# Side-chain requirements of a minibinder against a Mesorhizobium polyketide cyclase

The target is a polyketide cyclase from Mesorhizobium, or possibly one domain of it: MNRYTVETMSGAEPVSVSYAKTVSAKSAAEWVTGRNVQDWQEETEWVRVTDNTNRVVYKFAFKSPWDGF

The starting design is a minibinder of 93 residues: MYAFEVLSGPFAELREPLLDELDAADYPYVMNILPEGDDLYALISFPVEEPSEEDREAIRRAVREGKERYAEEHPGQKRRIPPGDDIRLRRLN

The predicted pose of the binder on its target:
């Protein structure tokens, strides 16, 4: 498991910063935010997940509220 | 999933020692950094339905050791760190 830095984004601006040690970047984003995610497709609200150990950045958008139920 | 509430006080810097000790415990976690007025605090969550007593003890130890490392590195800050490992376990959804 790697430590991820998880930033909730509004456009280019980070709104919050949290951390997670998980099996994947997707799990990190979902556990930190409490919401299901999908690949980022230029949405204004999104999640940036950084694995500094591997120097990789992942970008996620949120699934619709109906998909999160 | 269960969460702990760990008050980090005004210590943005305490976050890294806590993360280091939690990483050393080799257990999955989520740490949400939340503002509280001019201060920050960390909410640490467990990604399991109910942690065992052994797991709870490991996390308490990691939090205590992170606080102790920070206090050793910053001796003038000792009284600003909440004492002990008093962590309240809560169930999340």
């Amino acid at each position: 498991m790697n430590r991820y830095t998880v930033e909730t984004m509004s456009g280019a601006e980070p709104v919050s910063v949290s951390y997670a040690k998980t099996v994947s970047a997707k799990s990190a984003a979902e556990w930190v935010t409490g919401r299901n995610v999908q690949d980022w497709q230029e949405e204004t609200e999104w999640v940036r997940v950084t694995d500094n150990t591997n120097r990789v950045v992942y970008k996620f958008a949120f699934k619709s509220p109906w998909d999160g139920f | 999933m269960y969460a702990f509430e760990v008050l980090s006080g005004p210590f943005a810097e305490l976050r890294e020692p806590l993360l280091d000790e939690l990483d050393a415990a080799d257990y999955p976690y989520v740490m949400n950094i939340l503002p509280e007025g001019d201060d920050l605090y960390a909410l640490i969550s467990f990604p399991v339905e109910e942690p065992s007593e052994e797991d709870r003890e490991a996390i308490r130890r990691a939090v205590r050791e992170g606080k102790e490392r920070y206090a050793e590195e910053h001796p003038g800050q000792k009284r600003r760190i909440p004492p002990g490992d008093d962590i309240r376990l809560r169930r999340l959804n």

The site comprises the target's strand residues R3 and V17 to K21, its helical residues W31 and V32, and M1 in a loop. The binder pairs its second strand with the backbone of target Y19 and K21, sets its first helix against target R3, and reaches target W31 with its third strand.

All structures and outcomes here are computed, and none rests on a binding measurement. Each design is made from, and compared with, the running best, initially the starting design.

## The strand pairing and its flanks

D23P/M31Q alters D23 in the first helix, which salt-bridges target R3 and hydrogen-bonds to target K21, and M31 in the second strand, which pairs with target Y19. The predicted interaction suffers greatly, and no reliable pose emerges. Proline may disturb the helix as well as removing the charge, but the two mutations cannot be judged separately.

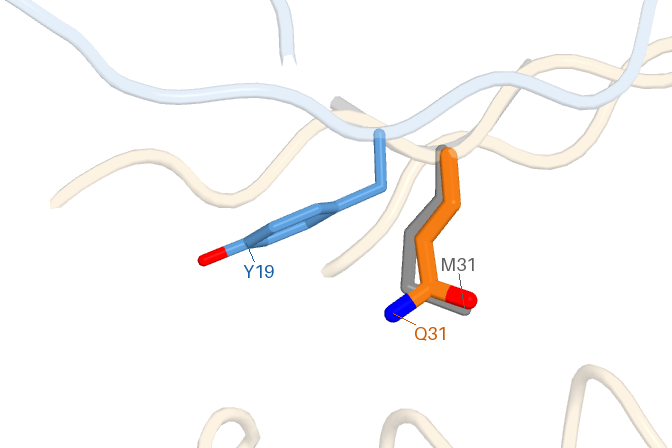
M31Q beside target Y19, with the old side chain gray, the new one orange and target residues blue. Each close-up shows one of several predicted models, with close polar atoms joined by dashes; the discussion ignores those that don't recur across predictions.

D26P/P47F replaces a loop aspartate that salt-bridges target K21 and a third-strand proline resting on target W31. This variant is expected to leave the binder far better able to bind, and becomes the running best. P26 only grazes target M1 and K21, while F47 lies against target W31. Binder A25 and Y27 gain backbone hydrogen bonds to target K21, although binder R15 loses its hold on target Y19 and binder N32 its bond to target V32. A stiffer loop, a broader aromatic contact or both could be responsible.

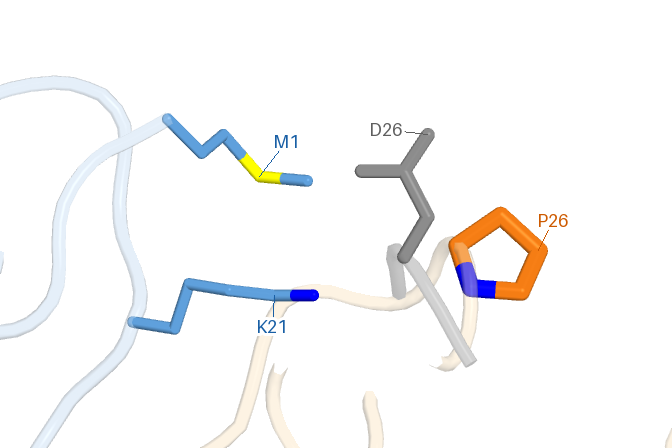
D26P with target M1 and K21.

I33T changes a second-strand residue that leans on target Y19. Predicted affinity is maintained, and the running best stands. T33 hydrogen-bonds to the backbone of target V17, and binder E16 gains a salt bridge to target R3, perhaps offsetting the lost packing.

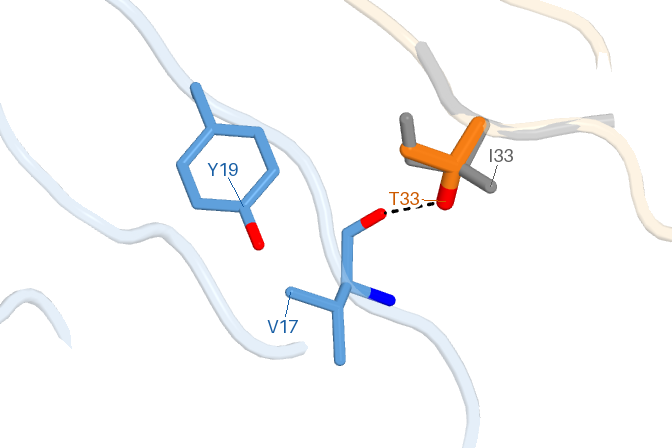
I33T with target V17 and Y19.

## Around target K21 and the binder's loops

L22V shortens a first-helix residue that only brushes target K21. The modelled interaction is essentially unaffected, and the mutation is not kept. Valine is equally peripheral, and new contacts from binder L14 and Y29 to target Y19 bring no evident benefit.

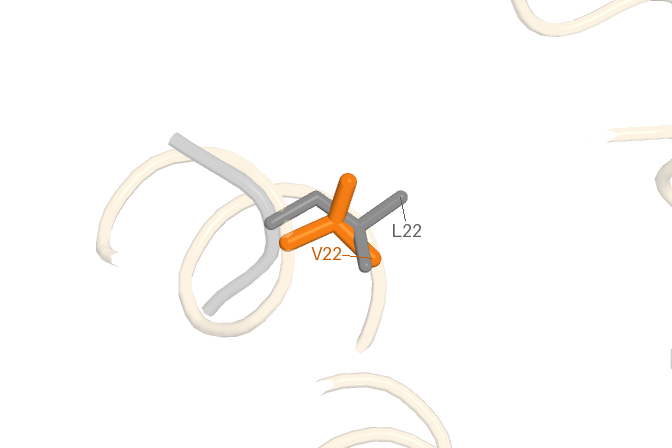
L22V, with no target residue near enough to draw.

Y29F removes the hydroxyl from a second-strand residue that lies over target A20 and K21 and pairs with the latter's backbone. The binder is predicted to be about as able to bind, and tyrosine stays. F29 preserves both the pairing and the packing at target K21, suggesting that the hydroxyl is dispensable.

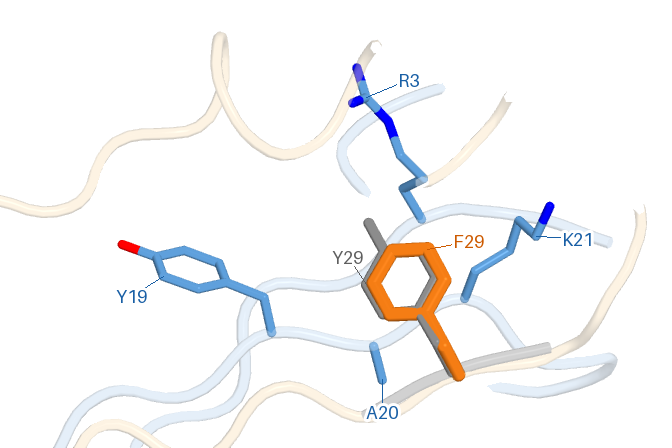
Y29F with target R3, Y19, A20 and K21.

P28E puts an acid in place of a loop proline touching target M1 and W31. Computed affinity holds level, leaving the running best unchanged. E28 still meets target M1 and exchanges target W31 for a hydrogen bond to target T22, while binder L92 reaches the tryptophan, apparently an even trade.

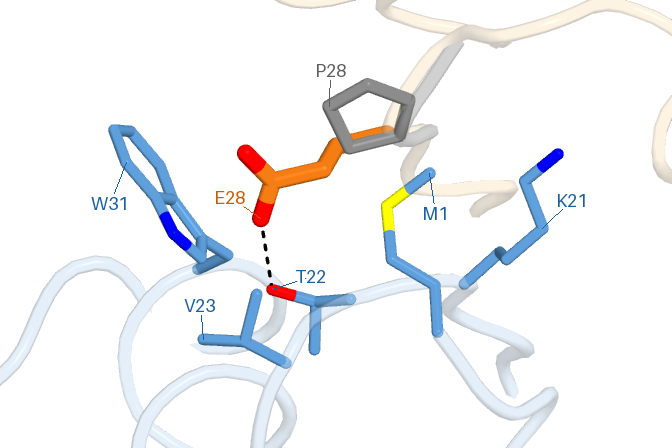
P28E with target M1, T22, W31 and their neighbours.

K78E reverses the charge of a loop residue with no stable target contact. The predicted interaction is much the same, and lysine is retained. E78 likewise finds no lasting partner, which probably explains the indifference, although the bridge from binder E16 to target R3 reappears.

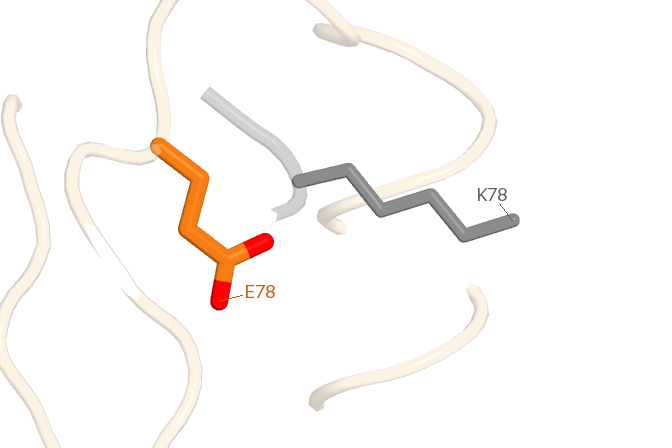
K78E, with the old binder laid onto the new pose and no target residue near enough to draw.

Y29A removes the ring that covers target A20 and K21. This variant is expected to leave the binder far less able to bind, and is set aside. A29 keeps the backbone pairing but loses the packing, and new contacts from binder L22 do not compensate. Since phenylalanine is tolerated, the ring seems to be what matters.

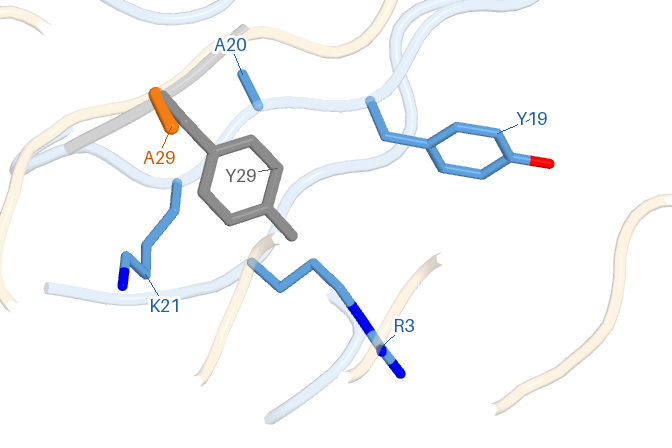
Y29A with target R3, Y19, A20 and K21.

## Along the second strand

P28L/I33W enlarges the proline against target M1 and W31 and the isoleucine against target Y19. Predicted affinity worsens, and neither mutation is kept. L28 adds contacts with target K21 and T22, whereas W33 only skims target V17 and Y19. The indole may fit poorly, though neither change is tested alone.

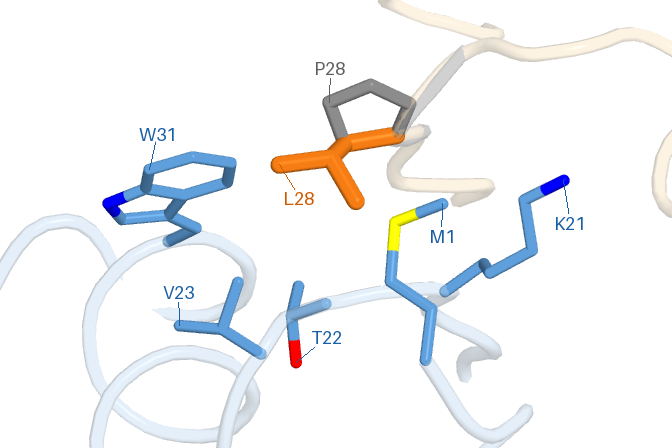
P28L with target M1, K21, T22, V23 and W31.

M31W replaces the methionine that pairs with and rests on target Y19. The modelled interaction suffers severely, so methionine stays. The new tryptophan keeps both contacts and adds a backbone hydrogen bond to target S18, but binder I33 leaves target Y19 as binder R15 returns to it. The bulky ring plausibly disrupts the packing around that tyrosine.

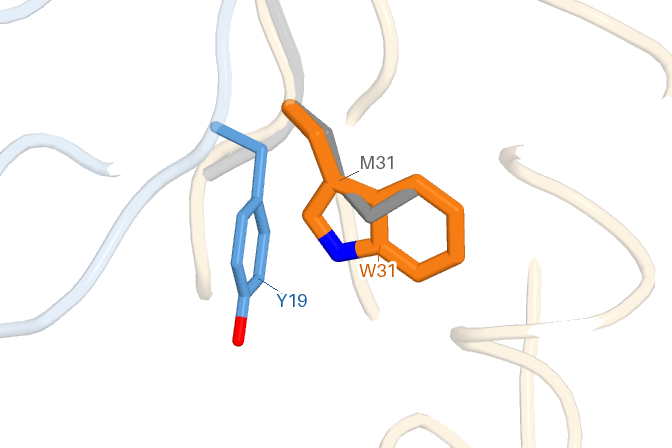
M31W with target Y19.

L19W/Y29E changes the first-helix leucine lying against target R3 and Y19, together with the tyrosine over target A20 and K21. The binder is predicted to be far less able to bind, and the pair is dropped. No dependable pose is available to interpret, although Y29A suggests that losing the ring could suffice.

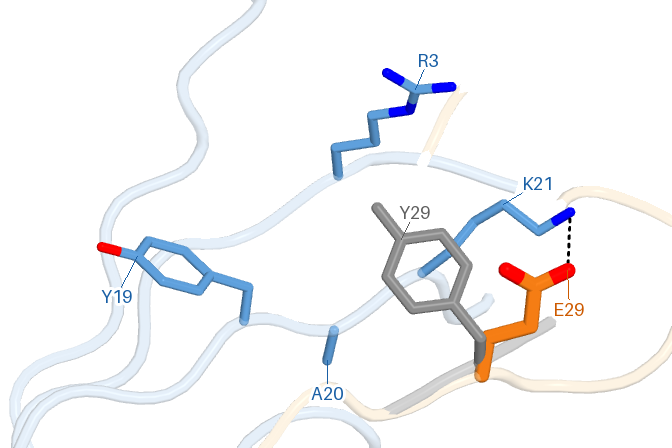
Y29E with target R3, Y19, A20 and K21.

E36R reverses a charge farther along the second strand, where there is no persistent target contact. Expected affinity is maintained, and the running best stands. Arginine also fails to engage, consistent with a position outside the interface.

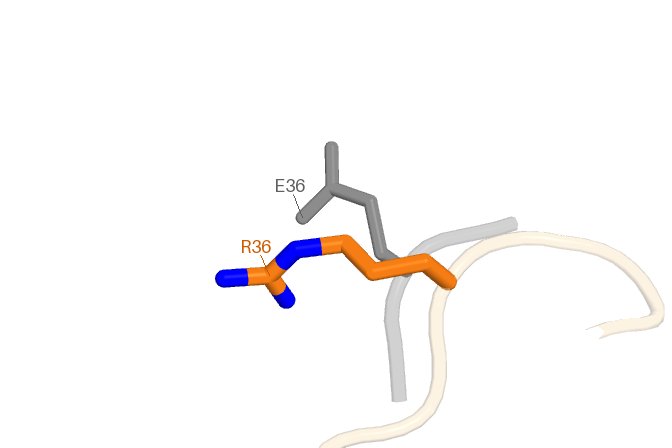
E36R, with no target residue near enough to draw.

## The surface around target Y19 and R3

L14V alters a loop residue ahead of the first helix that has no settled contact with the target. The predicted interaction benefits, and the mutation joins D26P/P47F in the running best. V14 sits against target Y19, and binder E16 bridges to target R3. The shorter, branched side chain may let the loop settle against the tyrosine.

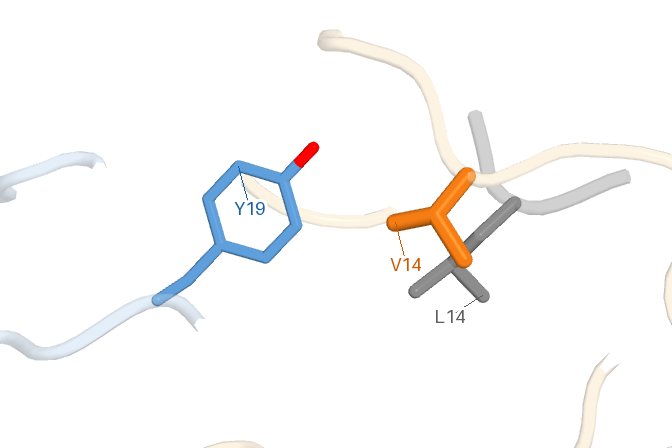
L14V with target Y19.

L19I exchanges the leucine touching target R3 and Y19 for its isomer. This variant is expected to leave the binder far less able to bind, and is discarded. I19 touches the same residues, but binder D23 no longer packs against target R3. Branching near the helix backbone may alter the fit, though the contacts hardly explain so large a loss.

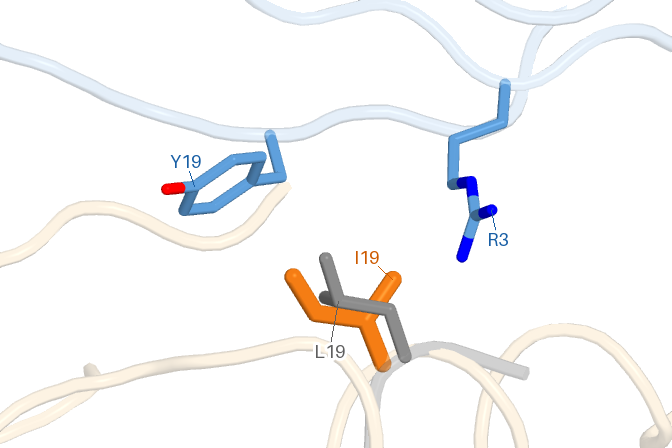
L19I with target R3 and Y19.

Y27W/I33T changes a loop tyrosine with a backbone hydrogen bond to target K21, and the isoleucine now touching both target V17 and Y19. Computed affinity worsens, and the pair is not adopted. W27 retains its bond, while T33 again trades packing for a bond to the backbone of target V17. I33T alone was neutral, so either the tryptophan is costly or the isoleucine matters more in this background.

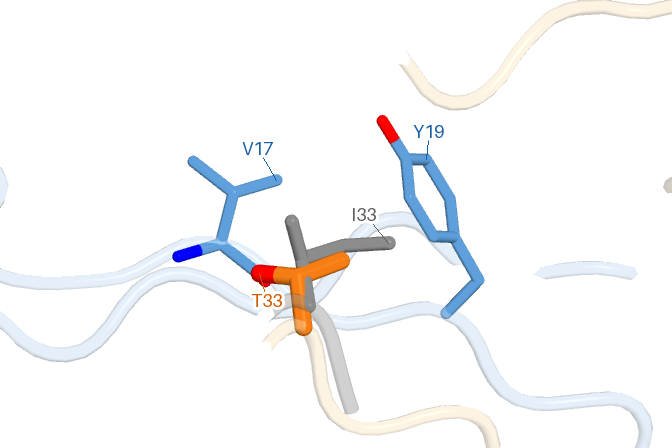
I33T with target V17 and Y19.

D23L removes the helix aspartate that touches target R3 and K21 and salt-bridges the arginine. The predicted interaction suffers greatly, so aspartate remains. L23 keeps the packing and backbone hydrogen bond at target K21 but loses target R3, which points to the charge pair as important.

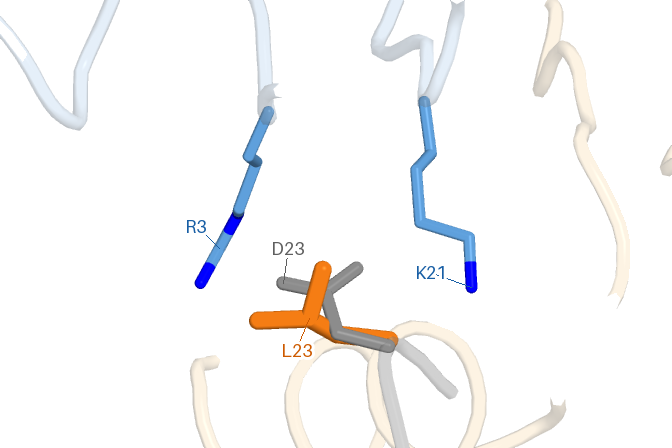
D23L with target R3 and K21.

L19D places an acid where leucine meets target R3 and Y19. The binder is modelled as far less able to bind, and leucine is kept. D19 forms a salt bridge with target R3 but abandons target Y19, and binder E16 loses its own bridge. The design seemingly swaps one ion pair for another at the cost of hydrophobic packing.

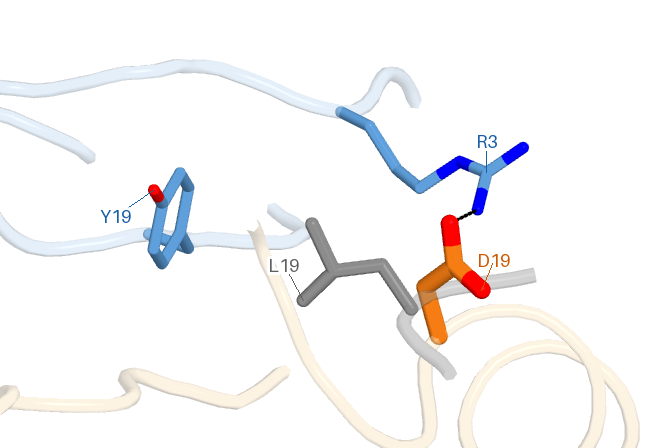
L19D with target R3 and Y19.

## Between the target's strand and helix

N32H replaces a second-strand asparagine that hydrogen-bonds to target S18. Predicted affinity improves, and this design becomes the running best. H32 preserves that bond and also rests on target V32, while binder I33 gains a backbone pairing with target V17. The imidazole probably suits this spot by offering both a polar edge and a flat packing face.

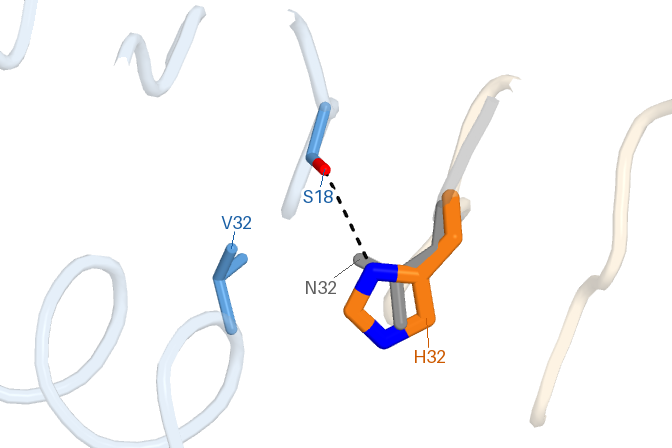
N32H with target S18 and V32.

## The interface as a whole

The best design overall carries L14V/D26P/N32H/P47F and is predicted, with a confidently modelled interface, to bind far better than the start: MYAFEVLSGPFAEVREPLLDELDAAPYPYVMHILPEGDDLYALISFFVEEPSEEDREAIRRAVREGKERYAEEHPGQKRRIPPGDDIRLRRLN

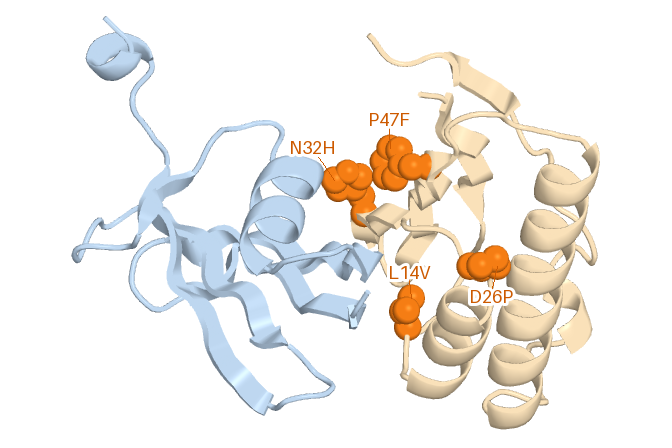
The whole final complex, with the target pale blue, the binder pale orange and side chains that differ from the start as orange spheres.

The predictions favor a binder strand paired with target V17, Y19 and K21, bearing an aromatic ring at position 29, methionine rather than tryptophan at 31, and histidine at 32. Around target Y19 they favor modest hydrophobic side chains: valine at binder position 14, specifically leucine at 19, and isoleucine at 33, where threonine alone is tolerated. Target R3 is best met by binder D23, with E16 and D20 adding salt bridges. Binder P26 and F47 are favored as a pair, with F47 joining binder P28 and V30 on target W31.

The single mutations tried at binder positions 22, 28, 36 and 78 make little difference. The predictions argue against removing the ring at 29 or the acid at 23, crowding target Y19 with tryptophan, and reshaping or charging the leucine at 19.